Minibinder design against a Spirochaetota Rrf2 family regulator

The target is an Rrf2 family transcriptional regulator from a Spirochaetota bacterium, possibly one domain of the full protein. The site is mostly helical, with some loop and strand residues at its edges.

Target sequence: MFISQKCLYAMRAIFELSLREDSEPVKINKIADAQDIPPRFLEIILNQLKHAGFVESKRGKQGGYVLSRNPDELNVGEIIKAVQGSIDMPSKTFETGDGKRKRGDYAFNYMWGSLRKAVSSIYNNTSFSDLISLENKSEKHFATNYSI

Starting binder, 88 residues: SPLTPEERERYRNMTPEEVQEALADPELMRALLAEFSGPDADSPDSLPNQYARAVEAGDEEKIRELLSDFFSPQEVANIILALRKARQ

Predicted starting complex, target first:
Amino acid sequence: MFISQKCLYAMRAIFELSLREDSEPVKINKIADAQDIPPRFLEIILNQLKHAGFVESKRGKQGGYVLSRNPDELNVGEIIKAVQGSIDMPSKTFETGDGKRKRGDYAFNYMWGSLRKAVSSIYNNTSFSDLISLENKSEKHFATNYSI
Amino acid sequence: SPLTPEERERYRNMTPEEVQEALADPELMRALLAEFSGPDADSPDSLPNQYARAVEAGDEEKIRELLSDFFSPQEVANIILALRKARQ
């Protein structure tokens, strides 16, 4: 599956907003700095995420962005679909233009279909709360094993 | 360079159609690519300068190569189509 840099940044932006449970708006520059996202890209990404219903913008000096979805129920696959469309790999078609099938076409198409389903299952069953939990394990592991 | 308050307000209020048109604007795309180049953005071999030359030459394969890491294949195809129409 191909995932663009823009889509990776979108996941990072949602992750950063998911870390905050207090509904206080987060300024775009703080999101950009925390996740090392180019600010002009982030403006475009957040606009797209807002139109898709994942974030809300707040105006004014105390403005910024807030997550409008529950991180427990927001899956990575939803962000991929909203930002770049299909989460499926392009399927192979039969190679001949005359419609002839080759021996093996069903078997290989079945195998590629199974691969696409496995990849989609990971994305569609990984919530942003799951990602936070994974990150917290790393922080505990690093803190426990850090030698001064 | 930092975004101005006017630029930030513009981006916040764009419709999906306006975003698509903006991505096809060579000056905005150069600015996006310049953010990755940092201090080297003015170098002749920088991403924004390579992009500017590819657009000027109508080199669609080079445009696809330069944008392929940043945007989906469909988004790149849409940008190329809009640039092609602008040349006519």
């Amino acid at each position: 599956m191909f995932i663009s840099q823009k889509c990776l940044y979108a996941m990072r932006a949602i992750f950063e907003l998911s870390l905050r449970e207090d509904s206080e708006p987060v300024k775009i520059n703080k999101i950009a700095d925390a996740q090392d996202i180019p600010p002009r890209f982030l403006e475009i990404i957040l606009n797209q995420l807002k139109h898709a219903g994942f974030v809300e913008s707040k105006r004014g000096k105390q403005g910024g962005y807030v997550l409008s979805r529950n991180p427990d129920e927001l899956n990575v696959g939803e962000i991929i679909k909203a930002v770049q469309g299909s989460i499926d790999m392009p399927s192979k078609t039969f190679e001949t233009g005359d419609g002839k099938r080759k021996r093996g076409d069903y078997a290989f198409n079945y195998m590629w279909g199974s691969l696409r389903k496995a990849v989609s299952s990971i994305y569609n069953n990984t919530s942003f709360s799951d990602l936070i939990s994974l990150e917290n394990k790393s922080e505990k592991h690093f803190a426990t094993n850090y030698s001064i | 360079s930092p975004l101005t308050p006017e630029e930030r307000e513009r981006y916040r209020n764009m419709t999906p159609e306006e975003v698509q048109e903006a991505l096809a604007d060579p000056e905005l795309m150069r600015a996006l690519l310049a953010e990755f180049s940092g201090p080297d953005a003015d170098s002749p071999d920088s991403l924004p300068n390579q992009y500017a030359r590819a657009v000027e030459a109508g080199d669609e394969e080079k445009i696809r190569e330069l944008l392929s890491d940043f945007f989906s294949p469909q988004e790149v195809a849409n940008i190329i189509l809009a640039l092609r129409k602008a040349r006519q």

The site includes the target's N-terminal residues Phe2 to Tyr9, the stretch from Pro38 to His51, and strand residues Ser57 and Tyr65. All structures here are computed, and calculation rather than experiment decides whether a mutation strengthens binding, weakens it or leaves it alone. Each variant is built from and compared with the reference, the best design up to that point. Target residues are marked as such; all others belong to the binder.

1. With p.Leu3Ala and p.Glu7Arg, the modelled interaction gets weaker. Leu3, in the N-terminal loop, rests against target Pro39, Arg40 and Glu43, while Glu7 in helix 1 forms a salt bridge with target Arg40. Neither replacement holds a steady contact. Lost nonpolar surface and a reversed charge could each contribute. The starting design remains the reference.

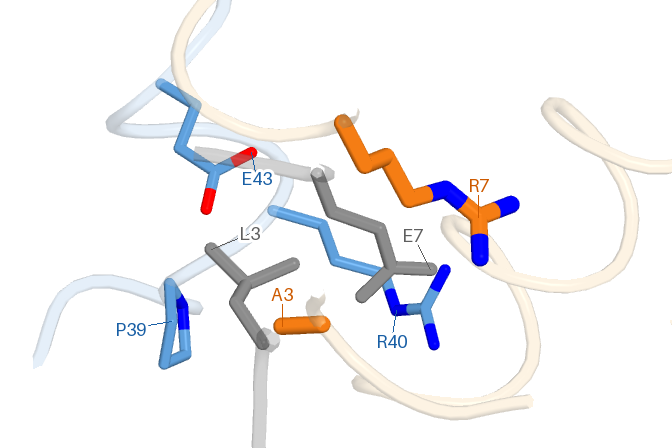
The p.Leu3Ala and p.Glu7Arg mutations by target Pro39, Arg40 and Glu43, with old side chains gray, new ones orange and target residues blue. In every panel, a dashed line is a polar contact in that particular model; some don't hold up in repeat predictions, and the text doesn't count them.

2. The loop mutation p.Met14Ala weakens the modelled interaction. Ala14 keeps the backbone hydrogen bonds to target Asn47 and His51, but Arg12 loses its own to target Asn47, and Glu35 leaves target Pro39. The methionine side chain may help position the surrounding binder, so it stays.

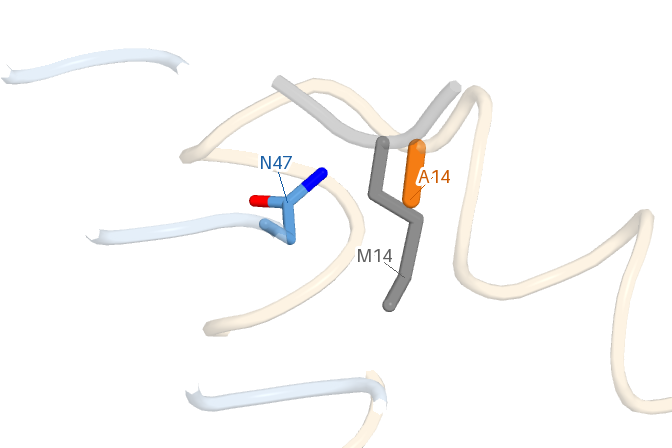
The p.Met14Ala mutation beside target Asn47.

3. Together, p.Arg8His and p.Leu32Met make the modelled interaction stronger. In helix 1, Arg8 only leans on target Glu43, whereas His8 hydrogen-bonds to it and reaches target Ile28. In helix 3, Met32 keeps leucine's contacts with target Arg40 and Phe41 but gives up target Ile44, which Tyr11 picks up. Phe36 loses target Tyr9 and Phe41. The new hydrogen bond may help, though neither mutation is tested alone. Both enter the reference.

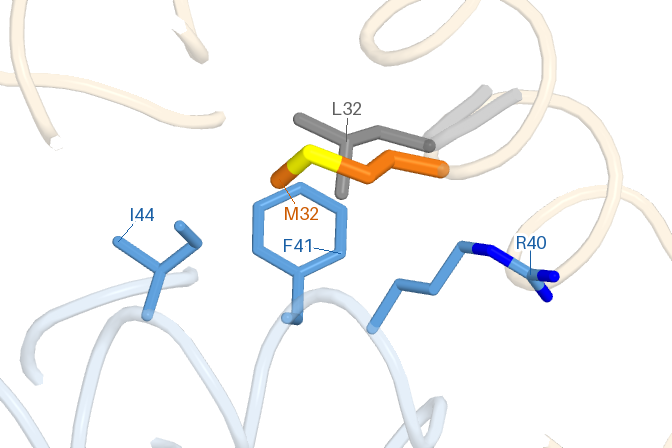
The p.Leu32Met mutation among target Arg40, Phe41 and Ile44.

4. The pair p.Ser1Glu and p.Leu3Trp leaves the modelled interaction about the same. Ser1 only grazes target Arg40, and Glu1 finds no steady partner. Trp3 keeps target Glu43 and trades target Arg40 for Pro39. Leu28 and Ala31 settle against target Arg40 as Glu7 loses its salt bridge, so gains and losses may cancel. The reference is unchanged.

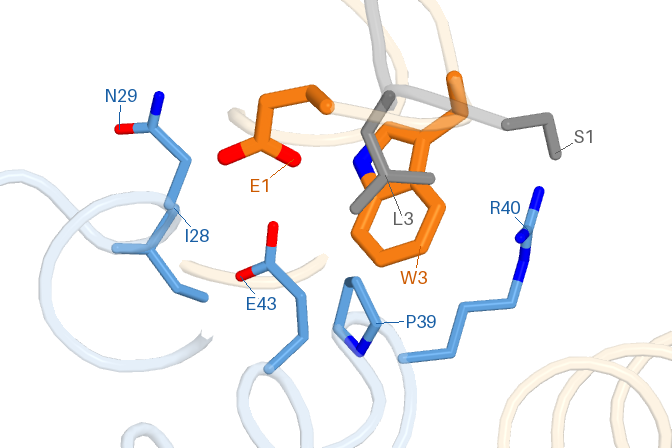
The p.Leu3Trp and p.Ser1Glu mutations near target Pro39, Arg40 and Glu43.

5. After p.Tyr11His in helix 1, the modelled interaction is weaker. Histidine retains the contact with target Glu43 and the backbone hydrogen bond to target Asn47, but misses target Ile44. A smaller, more polar ring probably covers that hydrophobic side chain less well. Tyr11 is kept.

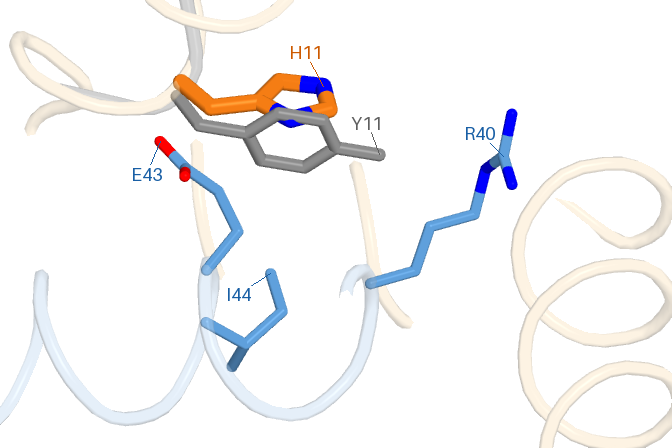
The p.Tyr11His mutation with target Arg40, Glu43 and Ile44.

6. Introducing p.Leu3Asp and p.Leu28Asp gives a weaker modelled interaction. Asp3 leaves target Arg40 and Glu43 and merely brushes target Asn29, while Asp28 in helix 3 loses leucine's light touch on target Arg40. Glu7 and Glu35 both lose their salt bridges to that arginine, and new backbone hydrogen bonds elsewhere do not compensate. Extra negative charge alone seems insufficient to engage target Arg40. Both leucines stay.

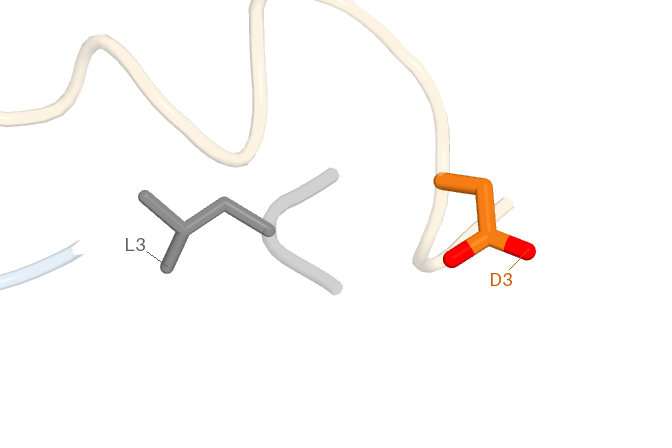
The p.Leu3Asp mutation, with the old binder laid onto the new pose and no target residue near enough to draw.

7. The modelled interaction becomes much weaker with p.Glu35Arg. Glu35, in helix 3, lies against target Pro38 and Arg40, and binds that arginine through both a salt bridge and a hydrogen bond to its backbone. The variant cannot be placed reliably on the target. Arginine presumably removes both bonds and brings like charges together, and it is not adopted.

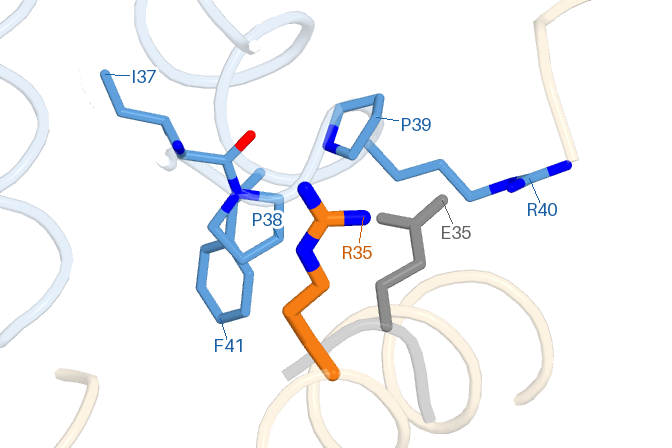
The p.Glu35Arg variant laid onto the earlier pose, by target Pro38, Pro39, Arg40 and Phe41.

8. Combining p.Val19Thr with p.Phe71Val weakens the modelled interaction. Thr19 in helix 2 keeps valine's contact with target Ile44 and adds a hydrogen bond to target Asn47. In the loop after helix 5, Phe71 touches target Lys6 and Phe41, but Val71 reaches only the lysine. Losing the aromatic contact may outweigh the new bond. Neither mutation is retained.

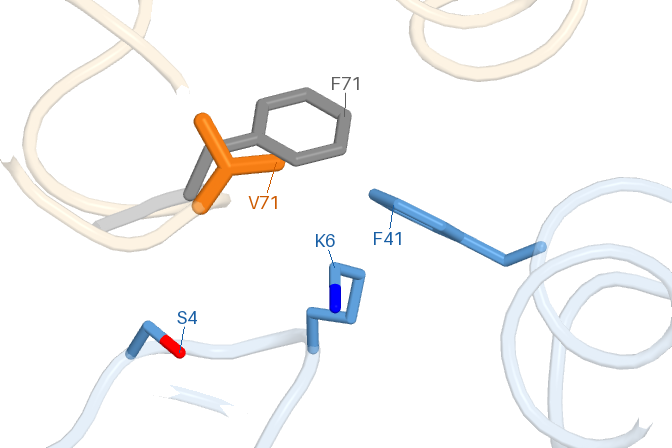
The p.Phe71Val mutation near target Ser4, Lys6 and Phe41.

9. For p.Met32Val with p.Phe71Leu, the modelled interaction is much weaker. Val32 keeps target Phe41 but loses target Arg40, while Leu71 retains both of phenylalanine's partners. Phe70 comes away from target Phe41 as Phe36 moves onto it. Two smaller side chains may fit this hydrophobic patch less snugly, although the contacts only partly explain so large a drop. The reference stands.

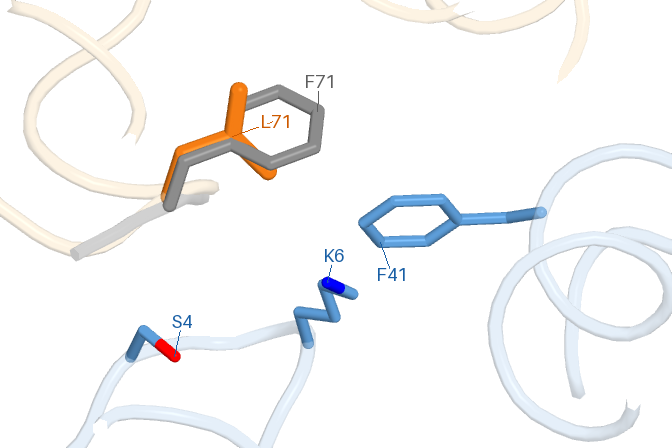
The p.Phe71Leu mutation near target Ser4, Lys6 and Phe41.

10. A much weaker modelled interaction follows p.Leu3Asp and p.Phe70Asn. In the reference, Leu3 contacts target Arg40 and Glu43, and Phe70 in helix 5 sits against target Gln5 and Phe41, with a backbone-to-backbone hydrogen bond to target Lys6. No dependable binding arrangement emerges for the variant, plausibly because two separate hydrophobic contacts turn polar at once. Both mutations are dropped.

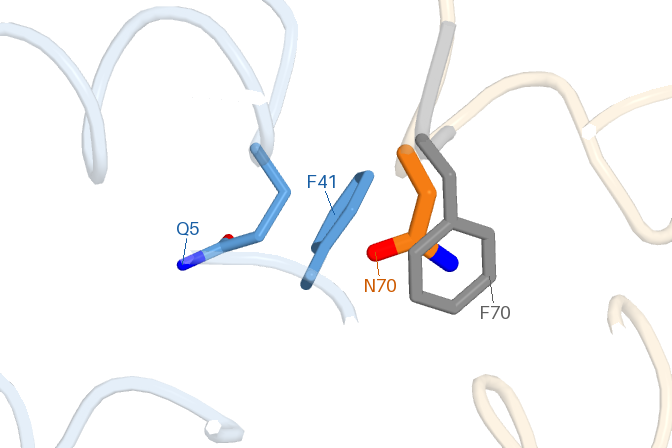
The p.Phe70Asn mutation with target Gln5 and Phe41.

11. With p.Glu7Asp and p.Glu35Ala, the modelled interaction gets much weaker. Asp7 keeps its charge but, one carbon shorter, makes no steady contact. Ala35 touches only target Pro38. Target Arg40 thus loses both salt bridges and the hydrogen bond to its backbone. Together with variant 7, this suggests that Glu35 is an anchor. Both glutamates stay.

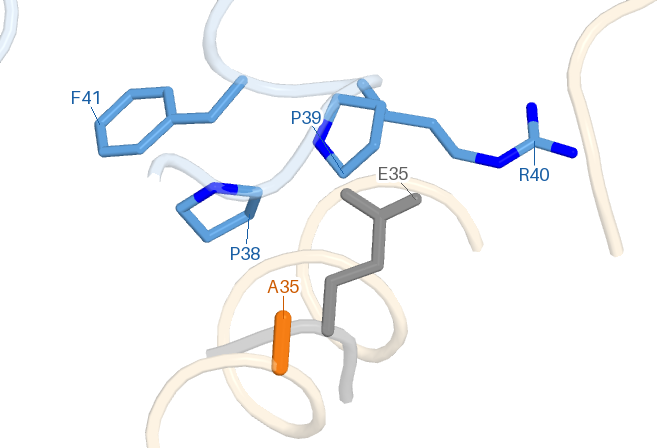
The p.Glu35Ala mutation by target Pro38, Pro39, Arg40 and Phe41.

12. The mutations p.Leu23Phe and p.Phe71Met greatly weaken the modelled interaction. Phe23 in helix 2 keeps leucine's contact with target Ile44 and adds target Lys6. Met71 loses target Phe41 and only skims target Phe2, Ser4 and Lys6. The flexible chain may be a poor substitute for a ring, or Phe23 may crowd it. Neither is carried forward.

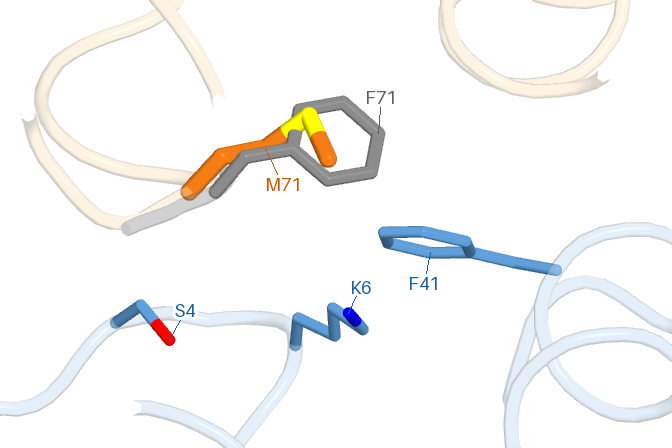
The p.Phe71Met mutation near target Ser4, Lys6 and Phe41.

13. The neighbouring loop mutations p.Phe71Trp and p.Ser72Asp yield a weaker modelled interaction. Trp71 keeps target Lys6 and Phe41 and adds target Ile44, while Asp72 exchanges serine's contact with target Gln84 for a salt bridge to target Lys6. These added contacts do not explain the result; an oversized ring or a partly buried charge might. The reference keeps Phe71 and Ser72.

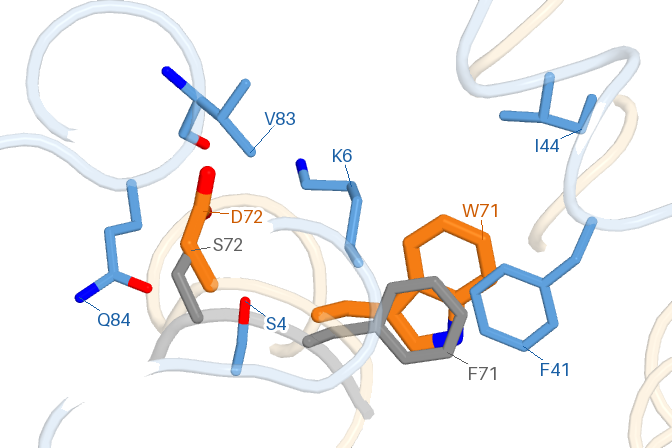
The p.Phe71Trp and p.Ser72Asp mutations among target Lys6, Phe41, Ile44 and Gln84.

14. On its own, p.Leu28Lys makes the modelled interaction much weaker. Leu28 is only just in contact with target Arg40, and Lys28 has no steady partner. So small a contact change hardly accounts for the drop. A positive charge near the arginine, or disturbed packing within the binder, may be responsible. Leucine stays.

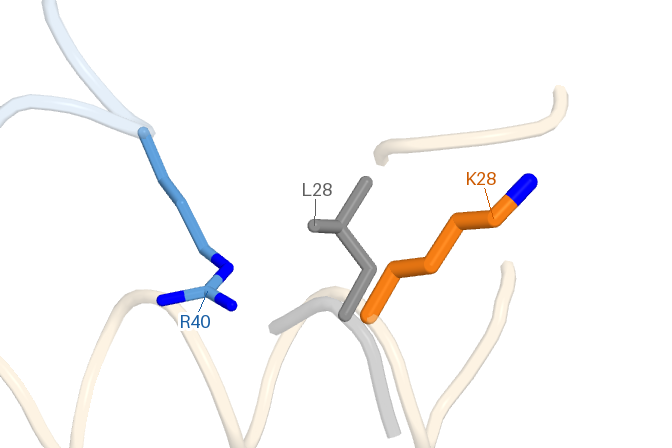
The p.Leu28Lys mutation beside target Arg40.

15. The modelled interaction gets stronger with p.Asp69Arg in helix 5. Both residues make the same backbone-to-backbone hydrogen bond with target Gln5, and nothing else changes at the interface, so the contacts offer no explanation. Longer-range electrostatics or an effect on the helix is possible. Arg69 joins the reference.

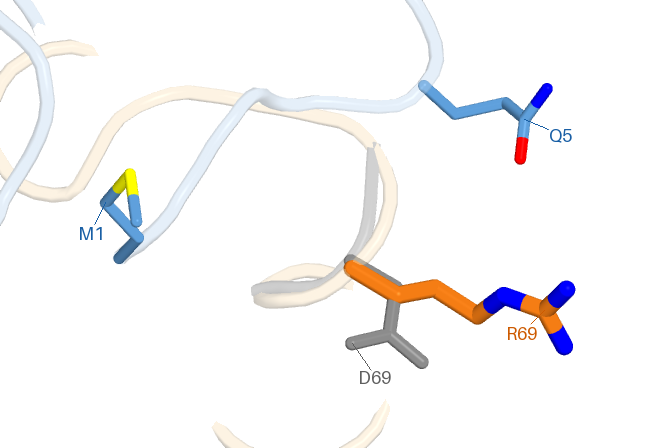
The p.Asp69Arg mutation near target Met1 and Gln5.

16. Pairing p.Leu3Phe with p.Arg12Glu strengthens the modelled interaction. Phe3 keeps target Arg40 and Glu43 and also covers target Pro39. In helix 1, Arg12 sits close to the like charge of target Arg59. Glu12 removes that pairing, keeps the backbone hydrogen bond to target Lys50, and adds one to target Asn47 and a hydrogen bond to target Ser57. His8 also gains target Tyr65. Broader packing and relieved repulsion may both help, and both mutations go into the reference.

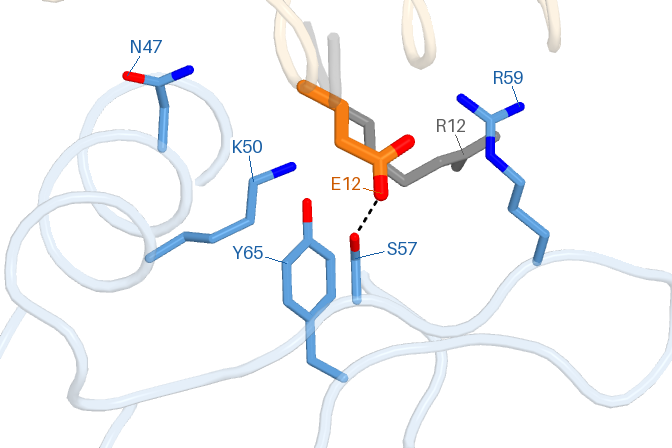
The p.Arg12Glu mutation with target Asn47, Lys50, Ser57 and Arg59.

17. When helix 3 carries p.Met32Phe and p.Phe36Tyr, the modelled interaction is weaker. Phe32 keeps target Phe41 but trades target Arg40 for Pro38, and Tyr36 adds target Tyr9 to the existing contact with target Gln5. Phe70 loses target Phe41, as in variant 9, suggesting that the hydrophobic cluster is easily rearranged. The reference does not change.

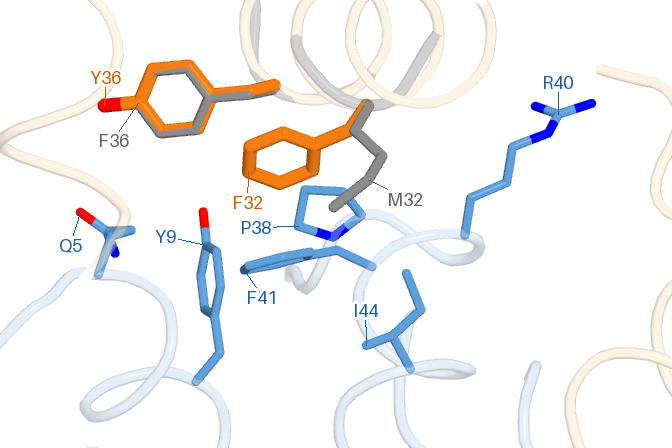
The p.Met32Phe and p.Phe36Tyr mutations among target Gln5, Tyr9, Pro38, Arg40 and Phe41.

18. Under p.Met14Thr and p.Leu28Trp, the modelled interaction weakens. Thr14 keeps the backbone hydrogen bond to target Asn47 but loses the one to target His51. Trp28 stays on target Arg40 and reaches target Ile44, which Tyr11 loses, while His8 leaves target Glu43. Either a shorter loop side chain or a bulky indole could be shifting helix 1. Neither is kept.

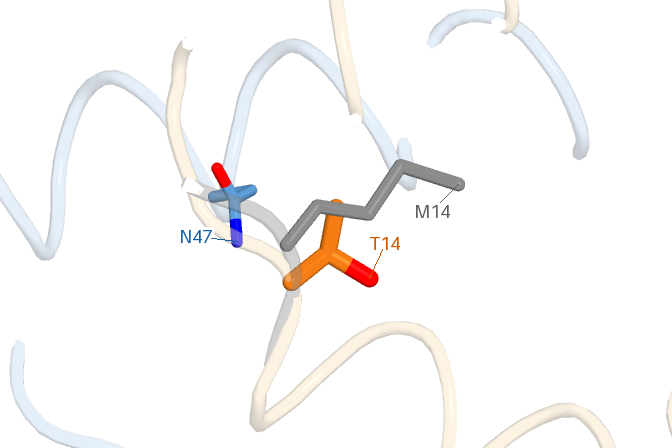
The p.Met14Thr mutation beside target Asn47.

The best design is variant 16, which carries p.Leu3Phe, p.Arg8His, p.Arg12Glu, p.Leu32Met and p.Asp69Arg. Its modelled interaction is much stronger than that of the starting design, and its interface is predicted with confidence.

Final sequence: SPFTPEEHERYENMTPEEVQEALADPELMRAMLAEFSGPDADSPDSLPNQYARAVEAGDEEKIRELLSRFFSPQEVANIILALRKARQ

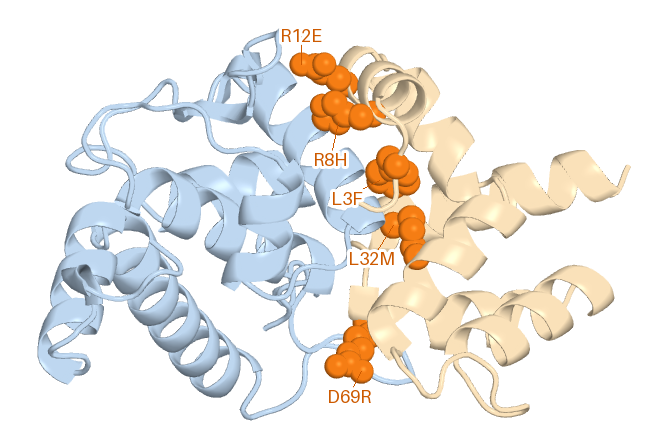
The final complex, with the target pale blue, the binder pale orange and side chains that differ from the start as orange spheres.

The predictions favor a binder that meets target Arg40 with Glu35 and surrounds it with nonpolar side chains: a large one at position 3, leucine at 28 and methionine at 32. Around target Phe41 they favor Met32, Phe70 and Phe71. Every variant replacing Phe71 is predicted to bind more weakly, although each carries a second mutation.

Along target Glu43 to His51, the models favor the hydrogen bond from His8, the ring of Tyr11 against target Ile44, and Met14 in the loop that makes backbone hydrogen bonds. They also favor Glu12 near target Ser57 and Arg59, and Arg69 for reasons that remain unclear. The preferences at positions 3, 8, 12 and 32 rest on paired mutations. The predictions argue against positive charge at 28 or 35, small or acidic side chains at 3, and resizing the residues around target Phe41, even when that adds contacts.